# Shaping a nanobody against an Ideonella Hpt domain

The target is an Hpt domain-containing protein from Ideonella, possibly just one domain of it, and the binder is a nanobody.

Target sequence: MRTEALAVLRSLDPAGGSMFVLRVLKTYLGSLDRYLPEILAARGRGDAAALRMVVHSLKSSSLQIGAEPFGQLCAEIERELVALGLDSPGMDQRLATLAVDAQGVRRRVEWTLAEEAAR

Starting nanobody: EVQLVESGGGLVQAGGSLRLFCAASGFTDDNYLSAWLRQAPGKRREWVALIFPDGRTDYADSVKDRFTISRDNAKNTVSLQMNSLKPEDTAIYFCARGTVGYKVLWGQGTQVTVSS

Predicted starting complex, target first:
Amino acid sequence: MRTEALAVLRSLDPAGGSMFVLRVLKTYLGSLDRYLPEILAARGRGDAAALRMVVHSLKSSSLQIGAEPFGQLCAEIERELVALGLDSPGMDQRLATLAVDAQGVRRRVEWTLAEEAAR
Amino acid sequence: EVQLVESGGGLVQAGGSLRLFCAASGFTDDNYLSAWLRQAPGKRREWVALIFPDGRTDYADSVKDRFTISRDNAKNTVSLQMNSLKPEDTAIYFCARGTVGYKVLWGQGTQVTVSS
């Protein structure tokens, strides 16, 4: 996770505590839990617009907290959806990669949350 | 260049309500973390409410259940509904929005004054 992103989040709490960072990181974990099943559901419905919205939100959330490799994967998938829709070659494999990588991001955020709580 | 502009502040009696608005000029469809903060005279600026890109919200304990943050993506605005206002809520209220460049955009602030 990029330390610059966490420093920006800490700056929104001038008291110098970790409270705002902790709330943002916990909120991000909740977003992962909500959005990963929604990706599968939107794909199953053939709902390209819903899938674009979810992937766009994951991109923004991930970049905001400094999860840049995952945020960039989301950005790539979003661009493919905008350009080619669900017919993009290999889209199902791309979404499977996103799901695997999201578990790695979850573990890193959980570790970061524990470290921030101990500060 | 993107700018945030707050509006909706003013003078209100205790127990009353106000709704603040934060409009972003130059934004087109980004959905980043947005927050409201406030600074009372002689005090440090404090966080009040946040809204996350997926619409999830959180609040400082002092305003929980009285304030509601919301987003209108069509109008590119974030708002703060403030109910059951107390004199202790008197402050300059600022909206803030995170960016991918690890920067925070700030509004100019809007004054809220709650009289007894």

Numbering runs sequentially along each chain, not by an antibody scheme. Every structure and binding outcome here is computed, not measured.

The starting nanobody sits against a largely helical surface. Its CDR1 meets target Phe20, His56 and Gln64, its CDR2 spans target helices around Thr27 and Ser61, and its CDR3 reaches the target's N-terminal helix. Nanobody Asp58 and Asp61 form salt bridges with target Arg23.

Each mutant is built on the running best and compared with it. Mutated positions always belong to the nanobody.

## CDR2, CDR3 and the target helices

Problem: What comes of phenylalanine in place of Arg56, valine in place of Gly98 and leucine in place of Val100?

Solution: Predicted binding is stronger, and all three mutations carry forward. Position 56 moves from target Thr27 and Gly30 to Arg34. Where glycine only grazed the target, Val98 packs against its Val8 and Leu9 and makes a backbone hydrogen bond to its Gln64. Leu100 reaches target Leu63 and Gln64, which valine did not. Added hydrophobic packing probably helps, though no mutation is isolated.

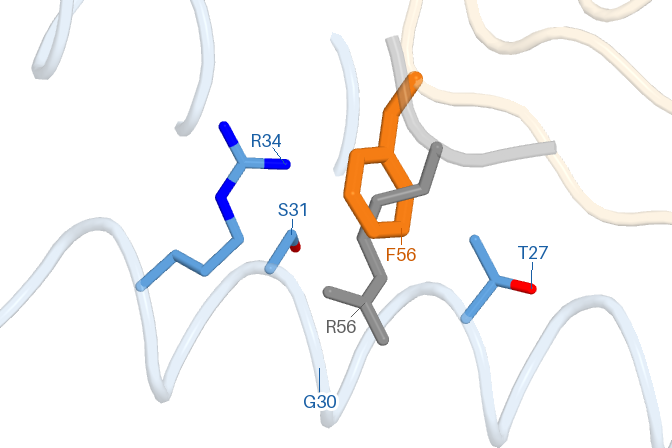
Phenylalanine in place of Arg56 near target Thr27, Gly30, Ser31 and Arg34, with the old side chain gray, the new orange and the target blue. Throughout, dashed lines are the polar contacts of just the one model drawn; the text follows the consensus of the predictions, so the two can differ.

Problem: How does the design take tryptophan in place of Asp58, tyrosine in place of Val98 and arginine in place of Leu100?

Solution: Predicted affinity decreases sharply. No reliable arrangement emerges, so new contacts cannot be read. Tryptophan cannot reproduce the salt bridge to target Arg23, and the larger CDR3 residues may crowd their site.

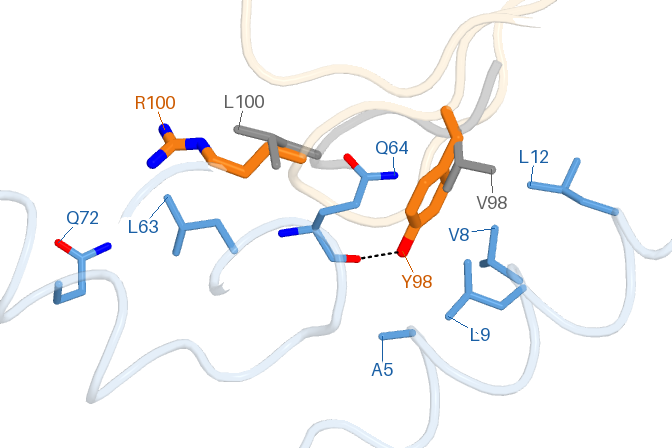
Tyrosine in place of Val98 and arginine in place of Leu100, with target Val8, Leu9, Leu63 and Gln64.

Problem: What about tryptophan in place of Tyr32, arginine in place of Phe52 and aspartate in place of Leu100?

Solution: The predicted effect is strongly negative. Phe52 packed on target Val24, Thr27 and Ser61, whereas arginine merely skims the surface. Asp100 loses leucine's contacts, and peripheral position 32 gains none. Both charges seem poorly suited to these packing sites.

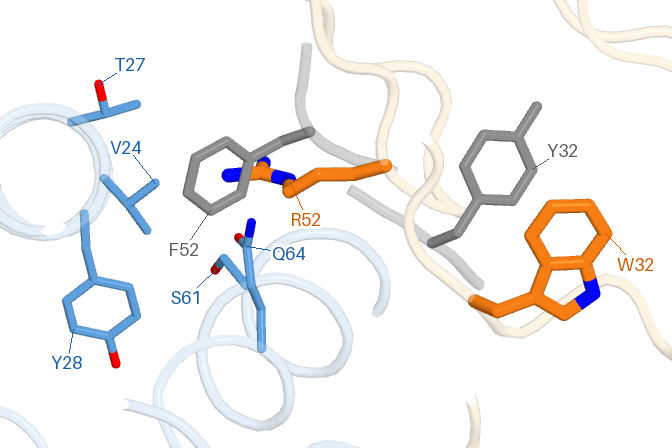
Arginine in place of Phe52 and tryptophan in place of Tyr32, with target Val24, Thr27, Ser61 and Gln64.

Problem: Does CDR3 accept leucine in place of Val98, glycine in place of Leu100 and leucine in place of Val104?

Solution: Predicted binding is much weaker. Leu98 keeps target Val8 and the backbone bond to Gln64 but loses Leu9, while Leu104 retains Leu12 and loses Val8. Gly100 has no side chain to reach target Leu63 and Gln64, plausibly a major cost.

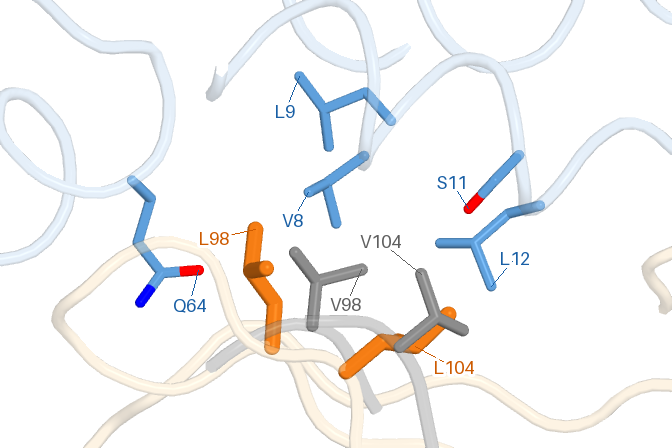
Leucine in place of both Val98 and Val104, with target Val8, Leu9, Leu12 and Gln64.

## Around target Arg23 and Gln64

Problem: What follows from threonine in place of Pro53, arginine in place of Asp58 and tryptophan in place of Leu100?

Solution: This mutant is predicted to be very damaging, and its placement is uncertain. Pro53 previously rested on target Ser60. Arg58 would bring positive charge toward target Arg23, suggesting repulsion where there was attraction.

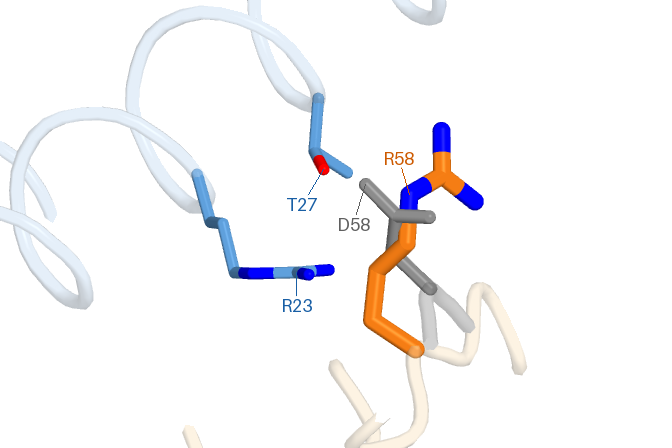
Arginine in place of Asp58, with target Arg23 and Thr27.

Problem: How do proline in place of Asp58, isoleucine in place of Tyr59 and valine in place of Leu100 fare?

Solution: Predicted affinity decreases steeply, with no dependable complex to inspect. Proline removes the acid facing target Arg23 and may distort the neighboring backbone, through which Tyr59 bonded to that arginine.

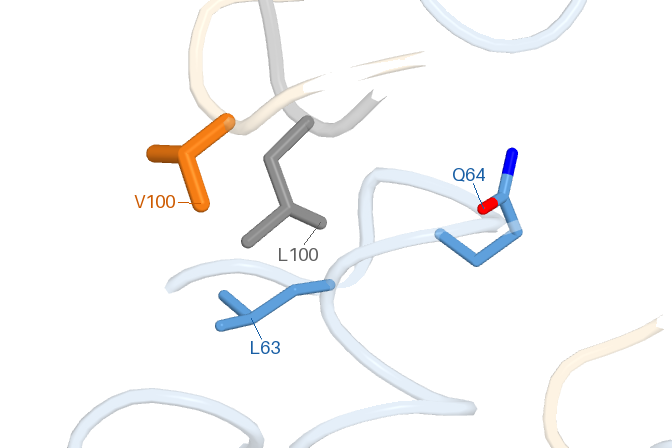
Valine in place of Leu100, with target Leu63 and Gln64.

Problem: And proline in place of Asp58 with phenylalanine in place of Ala96 and isoleucine in place of Leu100?

Solution: Predicted binding is far weaker, and the docking is unresolved. Ala96 only brushed target Leu12, and a ring may not fit there. With the salt bridge also removed, isoleucine cannot be judged alone.

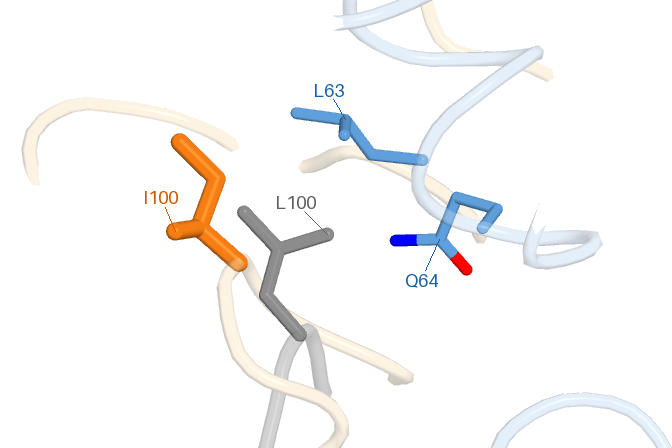
Isoleucine in place of Leu100, with target Leu63 and Gln64.

Problem: What happens with glutamine in place of Leu50, glutamate in place of Asp58 and glutamine in place of Tyr59?

Solution: The predicted effect is negative. Leu50 covered target Phe20, Arg23 and Val24, but polar glutamine keeps only Phe20. Glu58 trades the salt bridge for a hydrogen bond to target Thr27, and position 59 loses its backbone bond. Side-chain length may matter at 58 as well as charge.

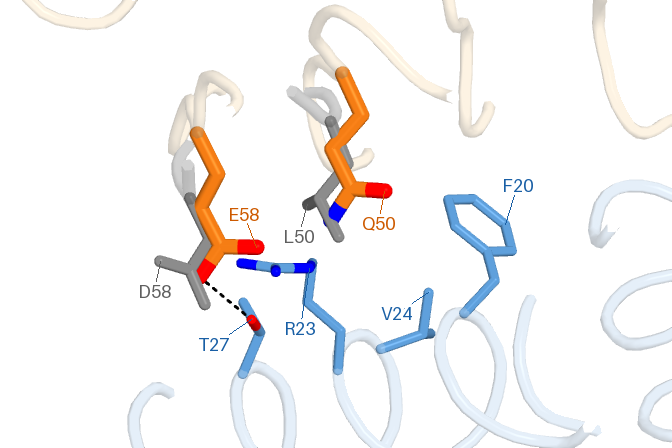
Glutamine in place of Leu50 and glutamate in place of Asp58, with target Phe20, Arg23, Val24 and Thr27.

## CDR1 and the neighboring loops

Problem: What do tryptophan in place of Leu33, leucine in place of Phe52 and alanine in place of Tyr102 do?

Solution: They are predicted to be severely damaging, leaving no trustworthy binding mode. Leu33 fitted against target Phe20, Val24 and Gln64, where tryptophan may be too bulky. Alanine cannot match Tyr102's spread across target Arg2, Glu4, Ala5 and Val8, or its hydrogen bonds.

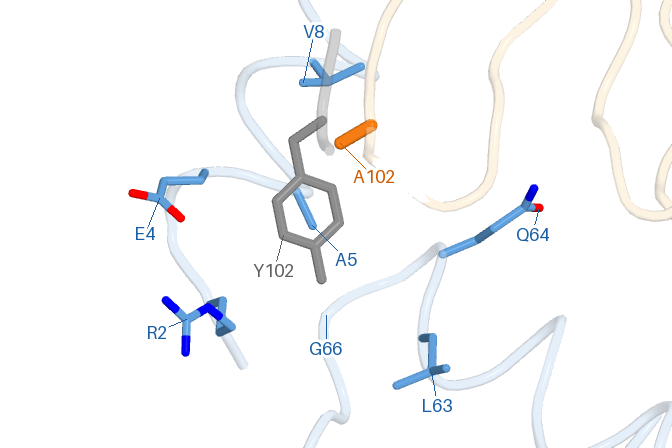
Alanine in place of Tyr102, with target Arg2, Glu4, Ala5, Val8 and Leu63.

Problem: What results from aspartate in place of Asn31, leucine in place of Phe52 and asparagine in place of Thr99?

Solution: Predicted affinity increases, making this the running best. Positions 31 and 99, previously marginal, gain hydrogen bonds: Asp31 to target Ser60, and Asn99 through the backbone to target Gln64. Leu52 keeps target Thr27 and exchanges Val24 and Ser61 for Tyr28. Leucine at 52 therefore seems unlikely to explain the previous mutant's result alone.

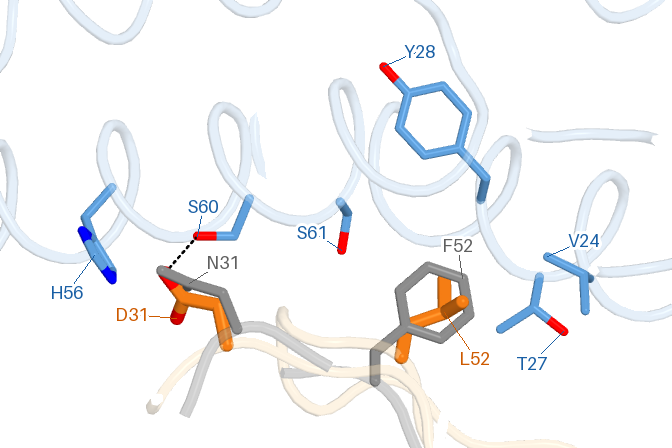
Leucine in place of Phe52 and aspartate in place of Asn31, with target Thr27, Tyr28, His56 and Ser60.

Problem: How about serine in place of Asp30, methionine in place of Asp54 and alanine in place of Thr57?

Solution: The combination is predicted to be advantageous and becomes the running best. Met54 gives up aspartate's hydrogen bonds, including those to target Ser31 and Ser61, but still packs on target Tyr35, Ser57 and Ser61. Positions 30 and 57 remain peripheral. The contacts do not explain the gain, though a neutral side chain may be cheaper to bury.

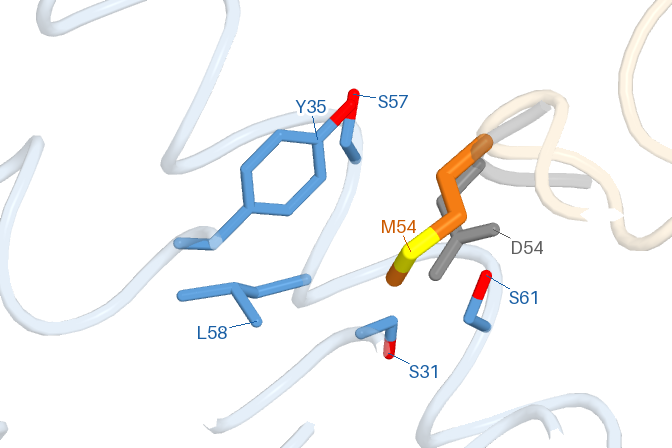
Methionine in place of Asp54, with target Ser31, Tyr35, Ser57 and Ser61.

Problem: What changes with asparagine in place of Tyr32, valine in place of Ser34 and serine in place of Gly101?

Solution: Predicted binding is about the same, so the running best stays. None of these positions engages the target firmly, before or after. A few CDR3 contacts disappear without evident cost.

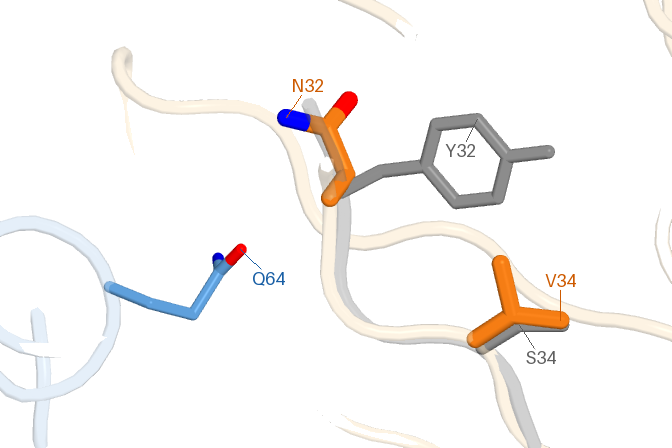
Asparagine in place of Tyr32 and valine in place of Ser34, with target Gln64.

## The CDR2 face and its flanks

Problem: What is the effect of aspartate in place of Leu52 and threonine in place of both Asp58 and Leu100?

Solution: Predicted affinity decreases greatly. Asp52 bonds to target Ser31 but leaves Tyr28. Thr58 turns to target Thr27, and both salt bridges to Arg23 vanish, including nanobody Asp61's. Thr100 keeps leucine's partners, so the trouble may lie mainly around CDR2.

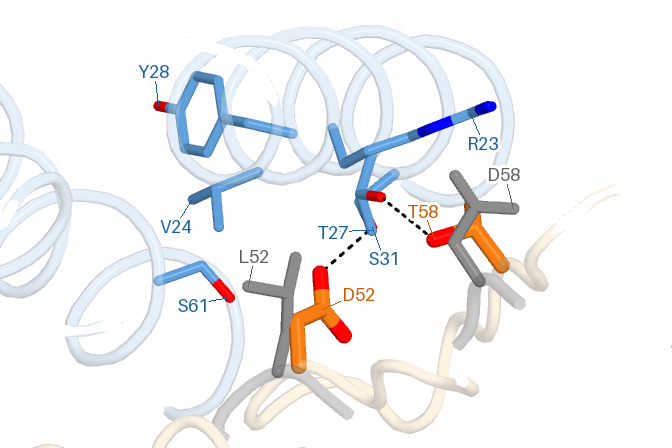
Aspartate in place of Leu52 and threonine in place of Asp58, with target Arg23, Thr27, Tyr28 and Ser31.

Problem: Where do lysine in place of both Asp31 and Tyr59, and isoleucine in place of Leu100, lead?

Solution: Predicted binding is weaker. Lys31 loses aspartate's hydrogen bonds to target His56 and Ser60, while Lys59 preserves the backbone bond to target Arg23. Ile100 slips off target Leu63 and Gln64, suggesting that shape matters alongside hydrophobicity.

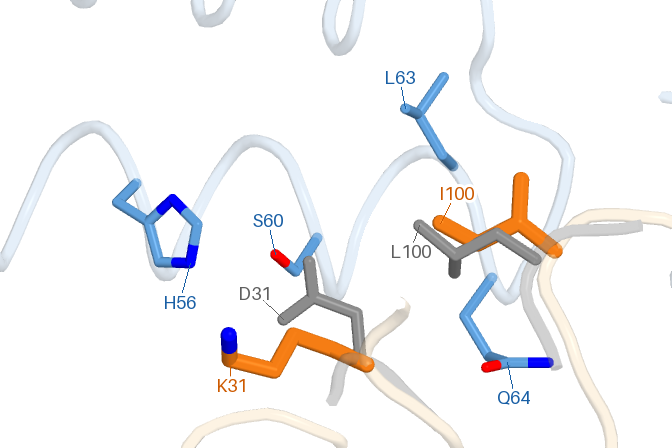
Lysine in place of Asp31 and isoleucine in place of Leu100, with target His56, Ser60, Leu63 and Gln64.

Problem: How does the interface respond to serine in place of Leu50, threonine in place of Leu100 and phenylalanine in place of Val104?

Solution: The predicted effect is heavily negative, and the nanobody's position is doubtful. Serine is probably too small and polar to cover target Phe20, Arg23, Val24 and Thr27 as Leu50 did. Val104 made only glancing contact.

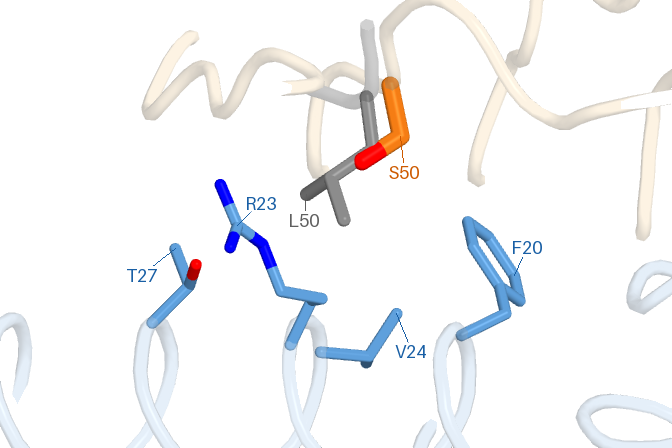
Serine in place of Leu50, with target Phe20, Arg23, Val24 and Thr27.

Problem: What happens with threonine in place of both Met54 and Tyr102, and serine in place of Val98?

Solution: Predicted affinity decreases. Thr54 adds hydrogen bonds, including one to target Ser31, and Ser98 adds one to target Gln64. However, Ser98 loses target Val8 and Leu12, and Thr102 only grazes Val8, giving up tyrosine's broad contact. The new bonds apparently cannot repay the lost packing.

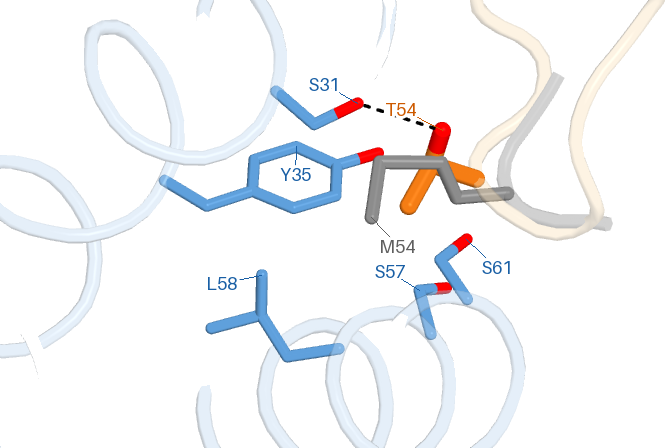
Threonine in place of Met54, with target Ser31, Tyr35, Ser57 and Ser61.

## What this target wants

The overall best carries Ser30, Asp31, Leu52, Met54, Phe56, Ala57, Val98, Asn99 and Leu100. Its interface is confidently modelled, and its predicted binding is much stronger than the starting design's.

Final nanobody: EVQLVESGGGLVQAGGSLRLFCAASGFTDSDYLSAWLRQAPGKRREWVALILPMGFADYADSVKDRFTISRDNAKNTVSLQMNSLKPEDTAIYFCARVNLGYKVLWGQGTQVTVSS

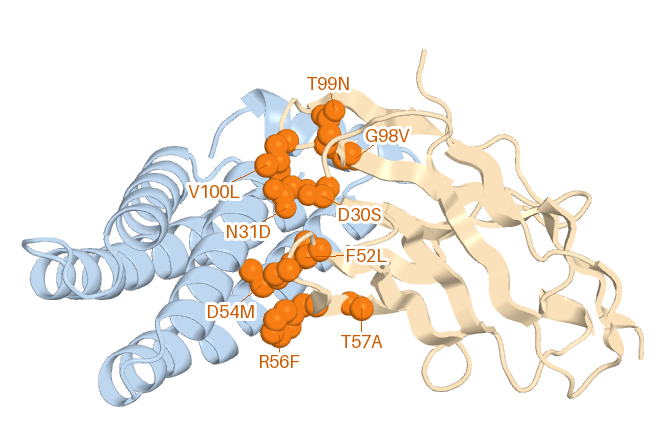
The final complex, with the target pale blue, the nanobody pale orange and side chains that differ from the start as orange spheres.

Because mutations came in groups, individual preferences are inferences. The predictions favor hydrophobic nanobody residues across the helices: Leu33 and Leu50 on target Phe20 and Val24, Leu52 on Thr27 and Tyr28, and Met54 and Phe56 around Tyr35. In CDR3, they favor Val98 and aromatic Tyr102 against the target's N-terminal helix, with Leu100 on target Leu63 and Gln64.

They also favor well-placed polar anchors: nanobody Asp58 and Asp61 on target Arg23, Asp31 on target His56 and Ser60, and backbone bonds to target Gln64. Nanobody positions 32, 34 and 101 appear more forgiving.

The predictions argue against replacing Asp58 or Leu100, putting charge at 52, making 50 polar, or trading CDR3 packing for small polar side chains.